A binder to this site on a bacterial STAS domain-containing protein faced a mixed chemical problem. The helices presented leucine, isoleucine and phenylalanine side chains among small polar serines, while the adjoining loops carried a tyrosine and charges of both signs. Covering such a surface meant burying nonpolar groups without leaving their polar neighbours short of partners.

Target sequence: MAIWSTAASGGELTIKIQGRFDFSAHQEFRDAYEKVKDDPKTYVVDMKETTYLDSSALGMLLLLRDHAGGDNSQIEIVNCNPDVKKILTISNFEQLFTIR

Starting nanobody (VHH) sequence: QVQLQESGGGLVQAGGSLRLSCTTSGFTDLILKSSWFRQAPGEEREFVGAIDELVDRTDYADSVKGRFTISRDNAKNTFYLQMNSLKTEDTAVYYCARELLDPRFGIYAVWGQGTQVTVSS

Here is the predicted structure of the unmutated complex.
Amino acid sequence: MAIWSTAASGGELTIKIQGRFDFSAHQEFRDAYEKVKDDPKTYVVDMKETTYLDSSALGMLLLLRDHAGGDNSQIEIVNCNPDVKKILTISNFEQLFTIR
Amino acid sequence: QVQLQESGGGLVQAGGSLRLSCTTSGFTDLILKSSWFRQAPGEEREFVGAIDELVDRTDYADSVKGRFTISRDNAKNTFYLQMNSLKTEDTAVYYCARELLDPRFGIYAVWGQGTQVTVSS
């Protein structure tokens, strides 16, 4: 399991999550968005290699949203496998995040 | 508003069994996790076990693994703690808790008022 981020010109931060996104990933996920030089304008959470997501992961995404400005945040979640997307859908996360 | 009520506590001899119930009433947001905690006098509240409602995974504290089991009856909005092979060290007030998701305000916890379990030798 690994979480890391890359900043692009134009103020976009991409956070990549490999493997299980559960509470054990808490510190790595927080570091990925808190330990950046410039405040990003937009965030992309790339779940292409995310194999598992549970209720703790939903809380961690909401903490990212608070960090990013709450109702003013611009966060996309991309490349979810069907199981991960099902969890995001039943939690109504499309109301808080753009899910592609 | 969501309310939790524990029931099923009481006095039981060591080696015995007891089943606690936690019934949820009121308006409910999406339930993410259902948990049991306990607190003996003068001690901090201790995790006993939980079920992640999204993936149906149970986790238990080492001190209760193999003796305690969490189960659910969704038709009754109730989840349970089956406690077998009880020991005097299990004496405590047991609390149920649930974590719920409000899409606008985030994850929040609701707690029951507690039920006493007393295990006599």

Every binding outcome here came from a computed assessment of a predicted structure, and nothing was measured. Residues were numbered sequentially along each chain, not by an antibody scheme. Each variant was built on and compared with the current lead, initially the starting design, for which no binding pose could be assigned with confidence.

The binder was first modified through L101D in CDR3, and its predicted affinity fell. The mutation replaced a nonpolar side chain with a carboxylate, which is costly to remove from water. Neither design had a reliable pose, however, so the loss could not be traced to a contact.

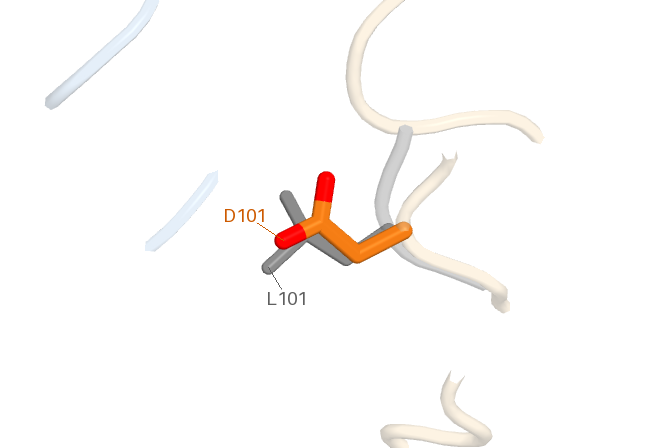
Binder mutation L101D is shown with the old binder laid onto the new pose, the old side chain in gray and the new in orange; target residues, blue in close-ups, are too distant to be drawn here. Here and below, any dashes link polar atoms that lie close in one sampled model; the discussion ignores those that don't recur across predictions.

The binding prediction for E99D, also in CDR3, was essentially no change. The side chain kept its negative charge and lost one methylene group. The binder's placement remained uncertain, and the mutation was not kept.

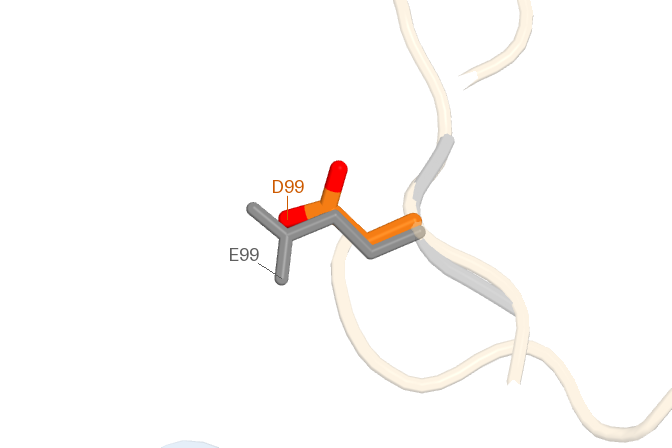
Binder mutation E99D is shown, with no target residue near enough to draw.

Weaker binding was computed for L32W/D52N. This variant put a bulky indole in CDR1 and exchanged a CDR2 carboxylate for a neutral amide. With no dependable contacts before or after, the effects of size and charge could not be separated.

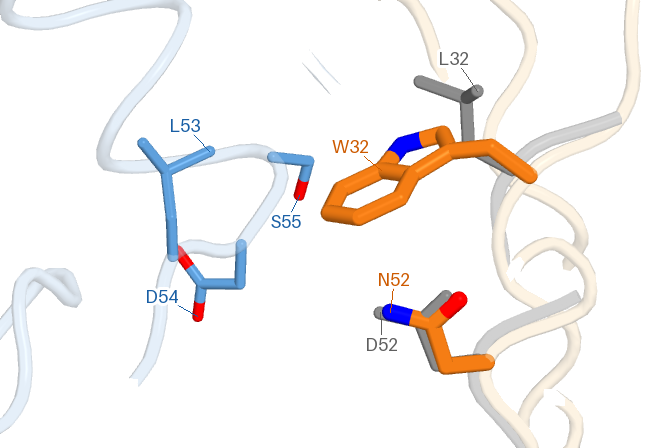
Binder mutations L32W/D52N are shown with target L53, D54 and S55, the old binder laid onto the new pose.

With D52H/L101Y, the nanobody was predicted to be a poorer binder than the current lead. Rings capable of hydrogen bonding replaced an acid in CDR2 and a leucine in CDR3, but no well-defined complex emerged to explain the decline.

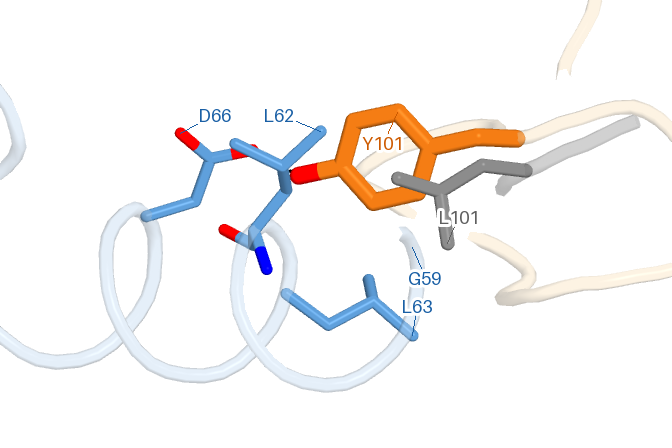
Binder mutation L101Y is shown with target G59, L62, L63 and D66, the old binder laid onto the new pose.

Introduced into CDR1, L30F/L32F compromised the modelled affinity. Both positions stayed hydrophobic while trading branched side chains for larger, flat rings. The added nonpolar surface did not settle the binder on the target, and the cause of the loss remained open.

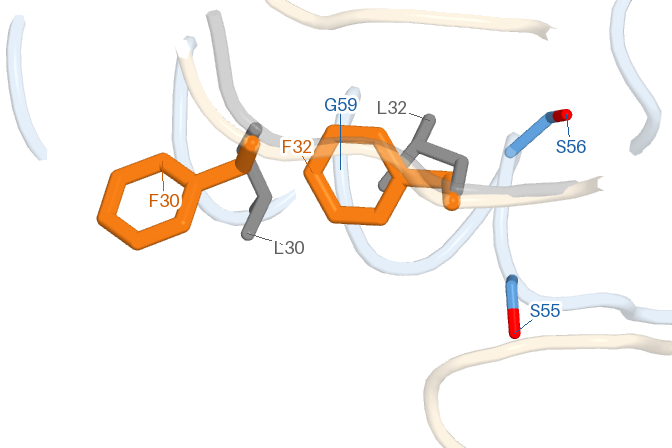
Binder mutations L30F/L32F are shown with target S55, S56 and G59, the old binder laid onto the new pose.

When the binder was modified through L30Y/D52S, its expected affinity dropped. CDR1 gained a phenol, and CDR2 gave up a negative charge for a small hydroxyl. The pose was again too uncertain to show what either residue touched.

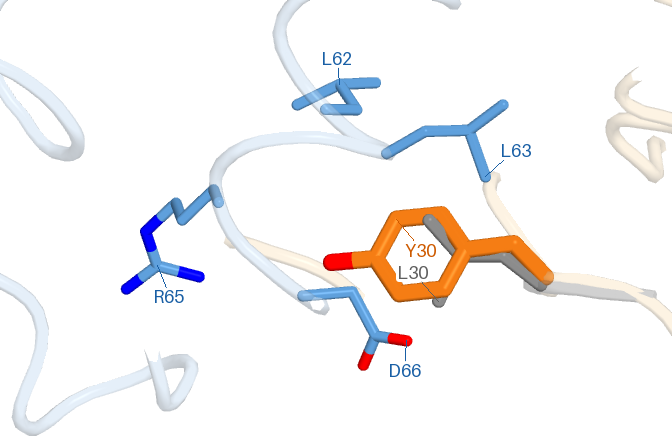
Binder mutation L30Y is shown with target L62, L63, R65 and D66, the old binder laid onto the new pose.

The computed call for L32H/R57W was a loss of binding. The pair made a CDR1 position more polar and replaced a CDR2 cation with a large aromatic group. No trustworthy interface was available to assign the loss to either mutation.

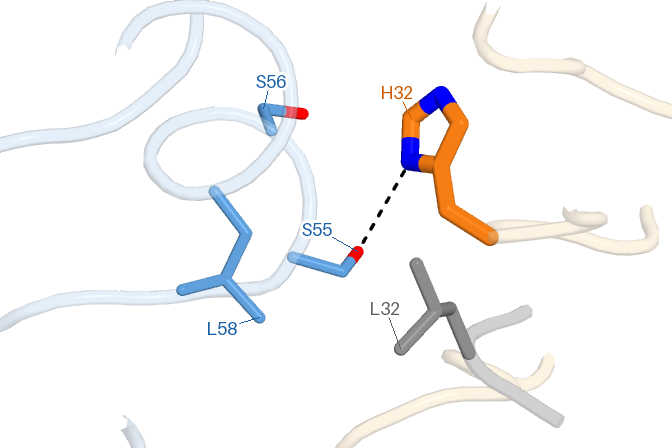
Binder mutation L32H is shown with target S55, S56 and L58.

For D52I/V55W, computation gave weaker binding to the target. Together these mutations made CDR2 bulkier and considerably more hydrophobic. The binder still lacked a defined position, which suggested that a greasier loop was not enough to engage this surface.

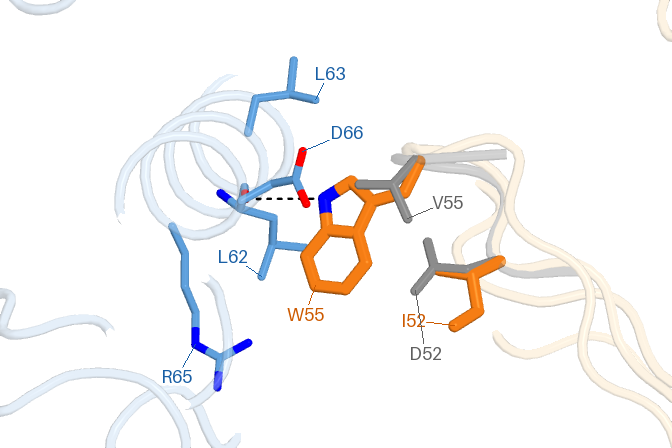
Binder mutations D52I/V55W are shown with target L62, L63, R65 and D66, the old binder laid onto the new pose.

P103Q/I107W in CDR3 was expected to make a poorer binder than the current lead. Removing proline lifted a restraint on the backbone, while tryptophan demanded more room than isoleucine. Either could have altered the loop, but the models were too uncertain to tell.

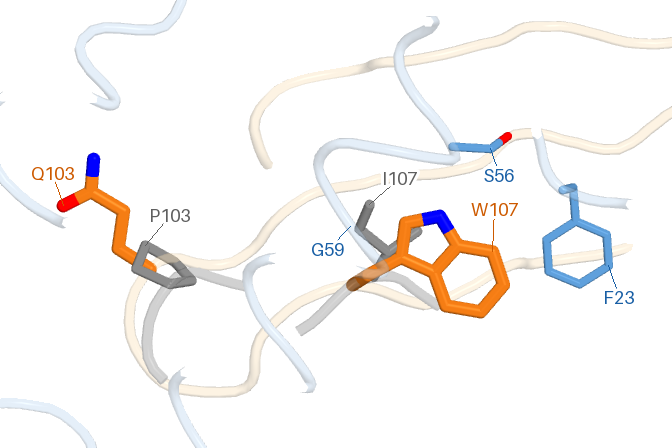
Binder mutations P103Q/I107W are shown with target F23, S56 and G59, the old binder laid onto the new pose.

Introduced alone, I107H reduced the predicted affinity. Both variants with a ring at this CDR3 position had now fared worse, consistent with a preference for an aliphatic side chain, although neither supplied reliable contacts. The starting design remained the current lead.

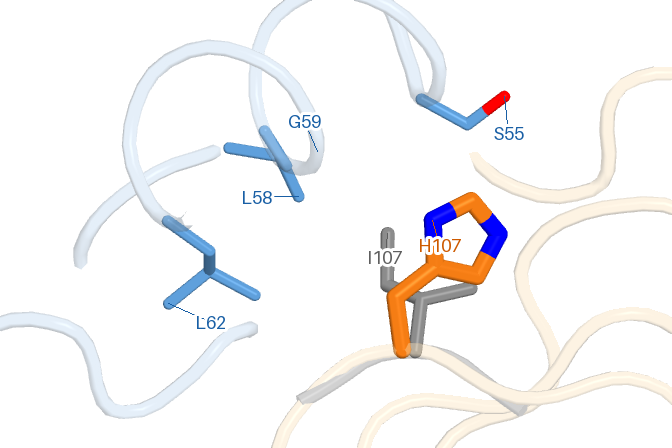
Binder mutation I107H is shown with target S55, L58, G59 and L62.

The binder was next modified through D102T in CDR3, and its predicted affinity rose sharply. A pose could now be assigned, yet T102 made no persistent contact with the target, so direct contacts did not explain the gain. Removing a charge or adding a β-branched residue may have favored a loop shape that let other residues engage. This variant became the current lead, and D102T was carried forward.

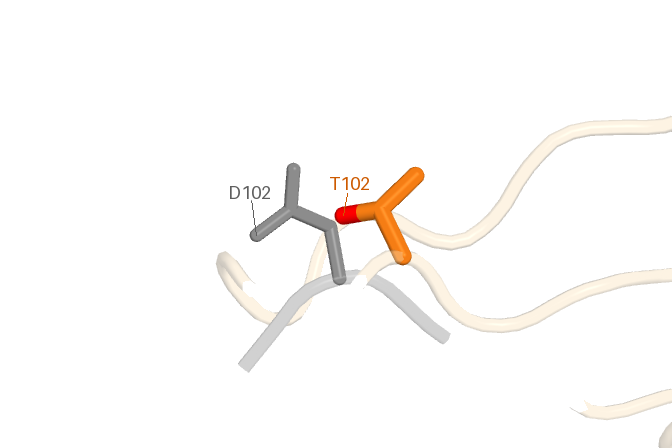
Binder mutation D102T is shown, with no target residue near enough to draw.

The binding prediction for D52N on this new background was a large loss. In the current lead, binder D52 in CDR2 rested against target S55 and hydrogen bonded to both its backbone and its side chain, despite lying near the like charge of target D54. Asparagine removed that repulsion with little change in size, but the variant no longer had a reliable pose. Target S55 lay at the start of a helix, where exposed backbone NH groups often favor an anionic acceptor, so the carboxylate's hydrogen bonds plausibly outweighed the repulsion.

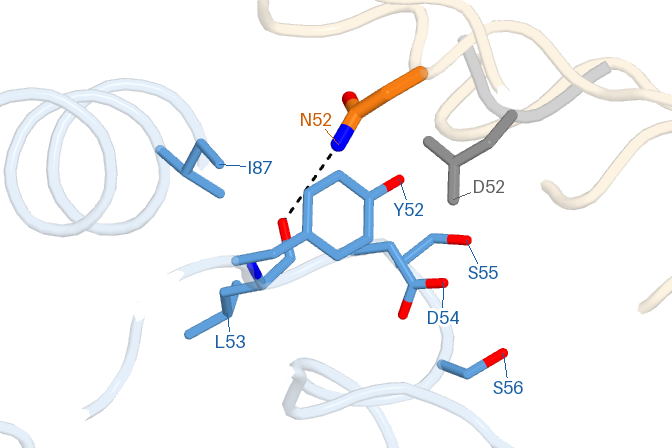
Binder mutation D52N is shown with target Y52, L53, D54, S55, S56 and I87.

Much weaker binding was computed for D52R. In principle, arginine could have paired with target D54, but it is long and cannot accept hydrogen bonds as aspartate does. The defined pose was lost, and with it any evidence of bonding to target S55. Since neutralizing and reversing the charge both carried a heavy cost, the position appeared to need a short acidic side chain, in keeping with the earlier losses in paired mutations that removed binder D52.

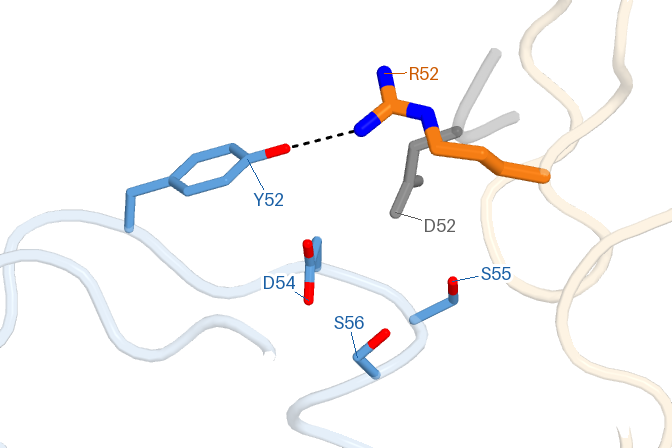
Binder mutation D52R is shown with target Y52, D54, S55 and S56.

With K33S/R57W, the nanobody was predicted to be a far poorer binder than the current lead. Binder K33 in CDR1 had only grazed target S55 and S56. Binder R57 in CDR2 had formed a salt bridge with target D22 and lain against target Y52, although it was also near the positive charge of target R20. The variant could not be placed with confidence. Loss of the arginine's interactions was a reasonable explanation, but neither mutation was tested alone.

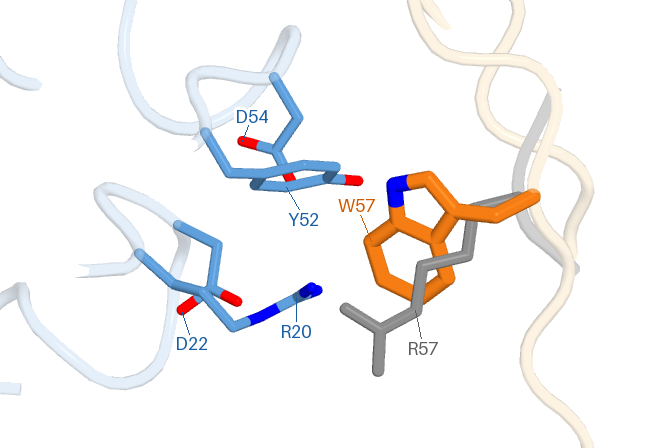
Binder mutation R57W is shown with target R20, D22, Y52 and D54, the variant laid onto the earlier design's pose.

Introduced together, V55I/L101I roughly conserved the modelled affinity, though the pose changed. In CDR2, binder V55 had contacted target Y52, D54 and I87, whereas I55 retained only I87. In CDR3, binder L101 had leaned on target S91, whereas I101 met target G59 and L63. The new nonpolar contacts may have offset those lost, since aliphatic packing is less directional than hydrogen bonding. Neither mutation was carried forward.

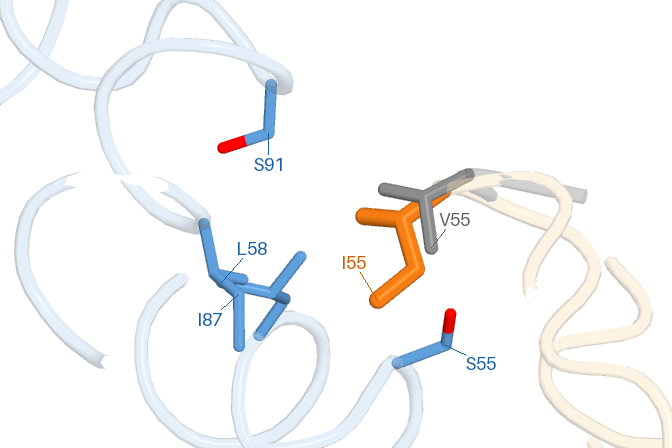
Binder mutation V55I is shown with target S55, L58, I87 and S91, the old binder laid onto the new pose.

Modification of CDR3 through R104D/G106R raised the predicted affinity. Neither position touched the target consistently before or after, leaving the gain unexplained by contacts. The pair moved a positive charge along the loop, added an acid and replaced a flexible glycine, which might have steadied the intervening binder residue F105. The separate contributions were unknown, and both mutations joined D102T in the current lead.

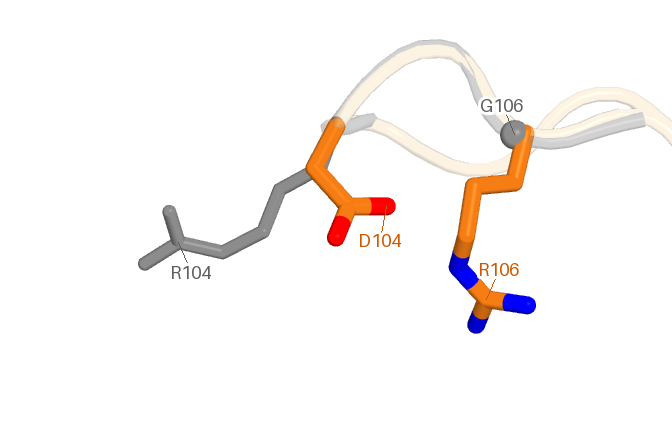
Binder mutations R104D/G106R are shown, with no target residue near enough to draw.

The computed call for E99D, now made in the altered CDR3, was no appreciable change in binding. Neither glutamate nor aspartate held a lasting contact with the target. As in the starting design, shortening this acid appeared to matter little, and E99 was retained.

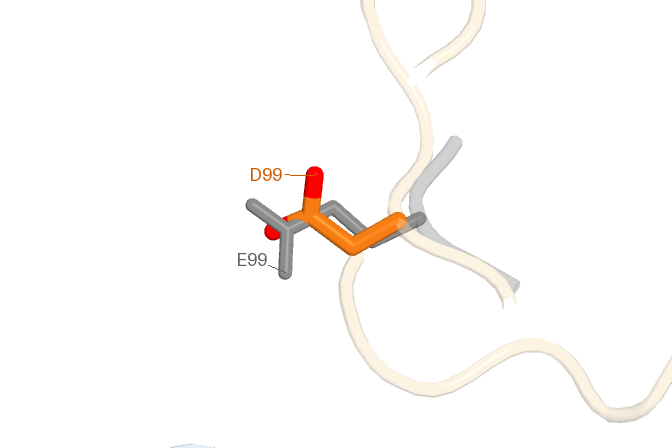
Binder mutation E99D is shown, with no target residue close enough to appear.

The best design overall was D102T/R104D/G106R, which was predicted to bind far better than the starting nanobody.

Final sequence: QVQLQESGGGLVQAGGSLRLSCTTSGFTDLILKSSWFRQAPGEEREFVGAIDELVDRTDYADSVKGRFTISRDNAKNTFYLQMNSLKTEDTAVYYCARELLTPDFRIYAVWGQGTQVTVSS

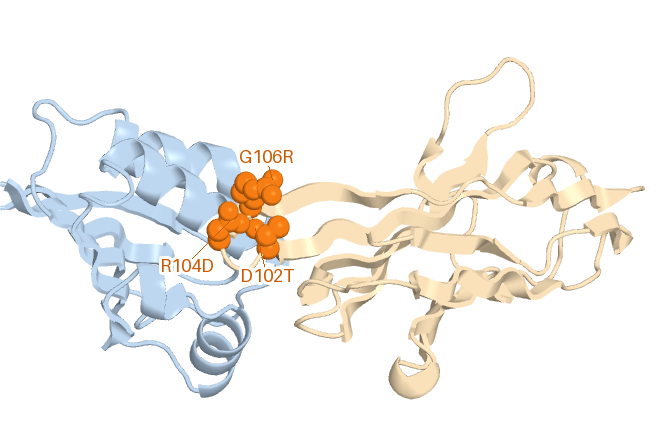
The whole final complex is shown with the target in pale blue, the binder in pale orange and the side chains changed by D102T/R104D/G106R as orange spheres.

In the final interface, modelled with moderate confidence, the predictions favored a polar anchor amid nonpolar packing. The best-supported requirement was a short carboxylate at binder position 52, hydrogen bonded to the backbone and side chain of target S55. Around it in CDR2, binder L54 covered target S55 and I87, binder V55 met target Y52 and D54, and binder R57 lay against target Y52. That arginine remained near target R20, but its earlier salt bridge was not among the final contacts.

The other loops supplied hydrophobic side chains. In CDR1, binder L30 contacted target I90 and S91, and binder L32 contacted target S55. In CDR3, binder L101 met target S91, binder I107 met target L62, and the ring of binder F105 sat against target N92, F93, Q95 and L96. Binder L54 and F105 were never varied, so their importance rested on the modelled structure alone.

The predictions thus favored keeping aliphatic residues at binder positions 30, 32, 55, 101 and 107 and retaining K33 and R57, although much of that evidence came from paired mutations or uncertain poses. They disfavored larger rings at those aliphatic positions, an acid at 101, and replacing binder D52 to relieve its apparent charge conflict with target D54. The predicted gains came from T102 and the D104/R106 pair, which changed CDR3 beside its contacting residues while leaving those residues intact.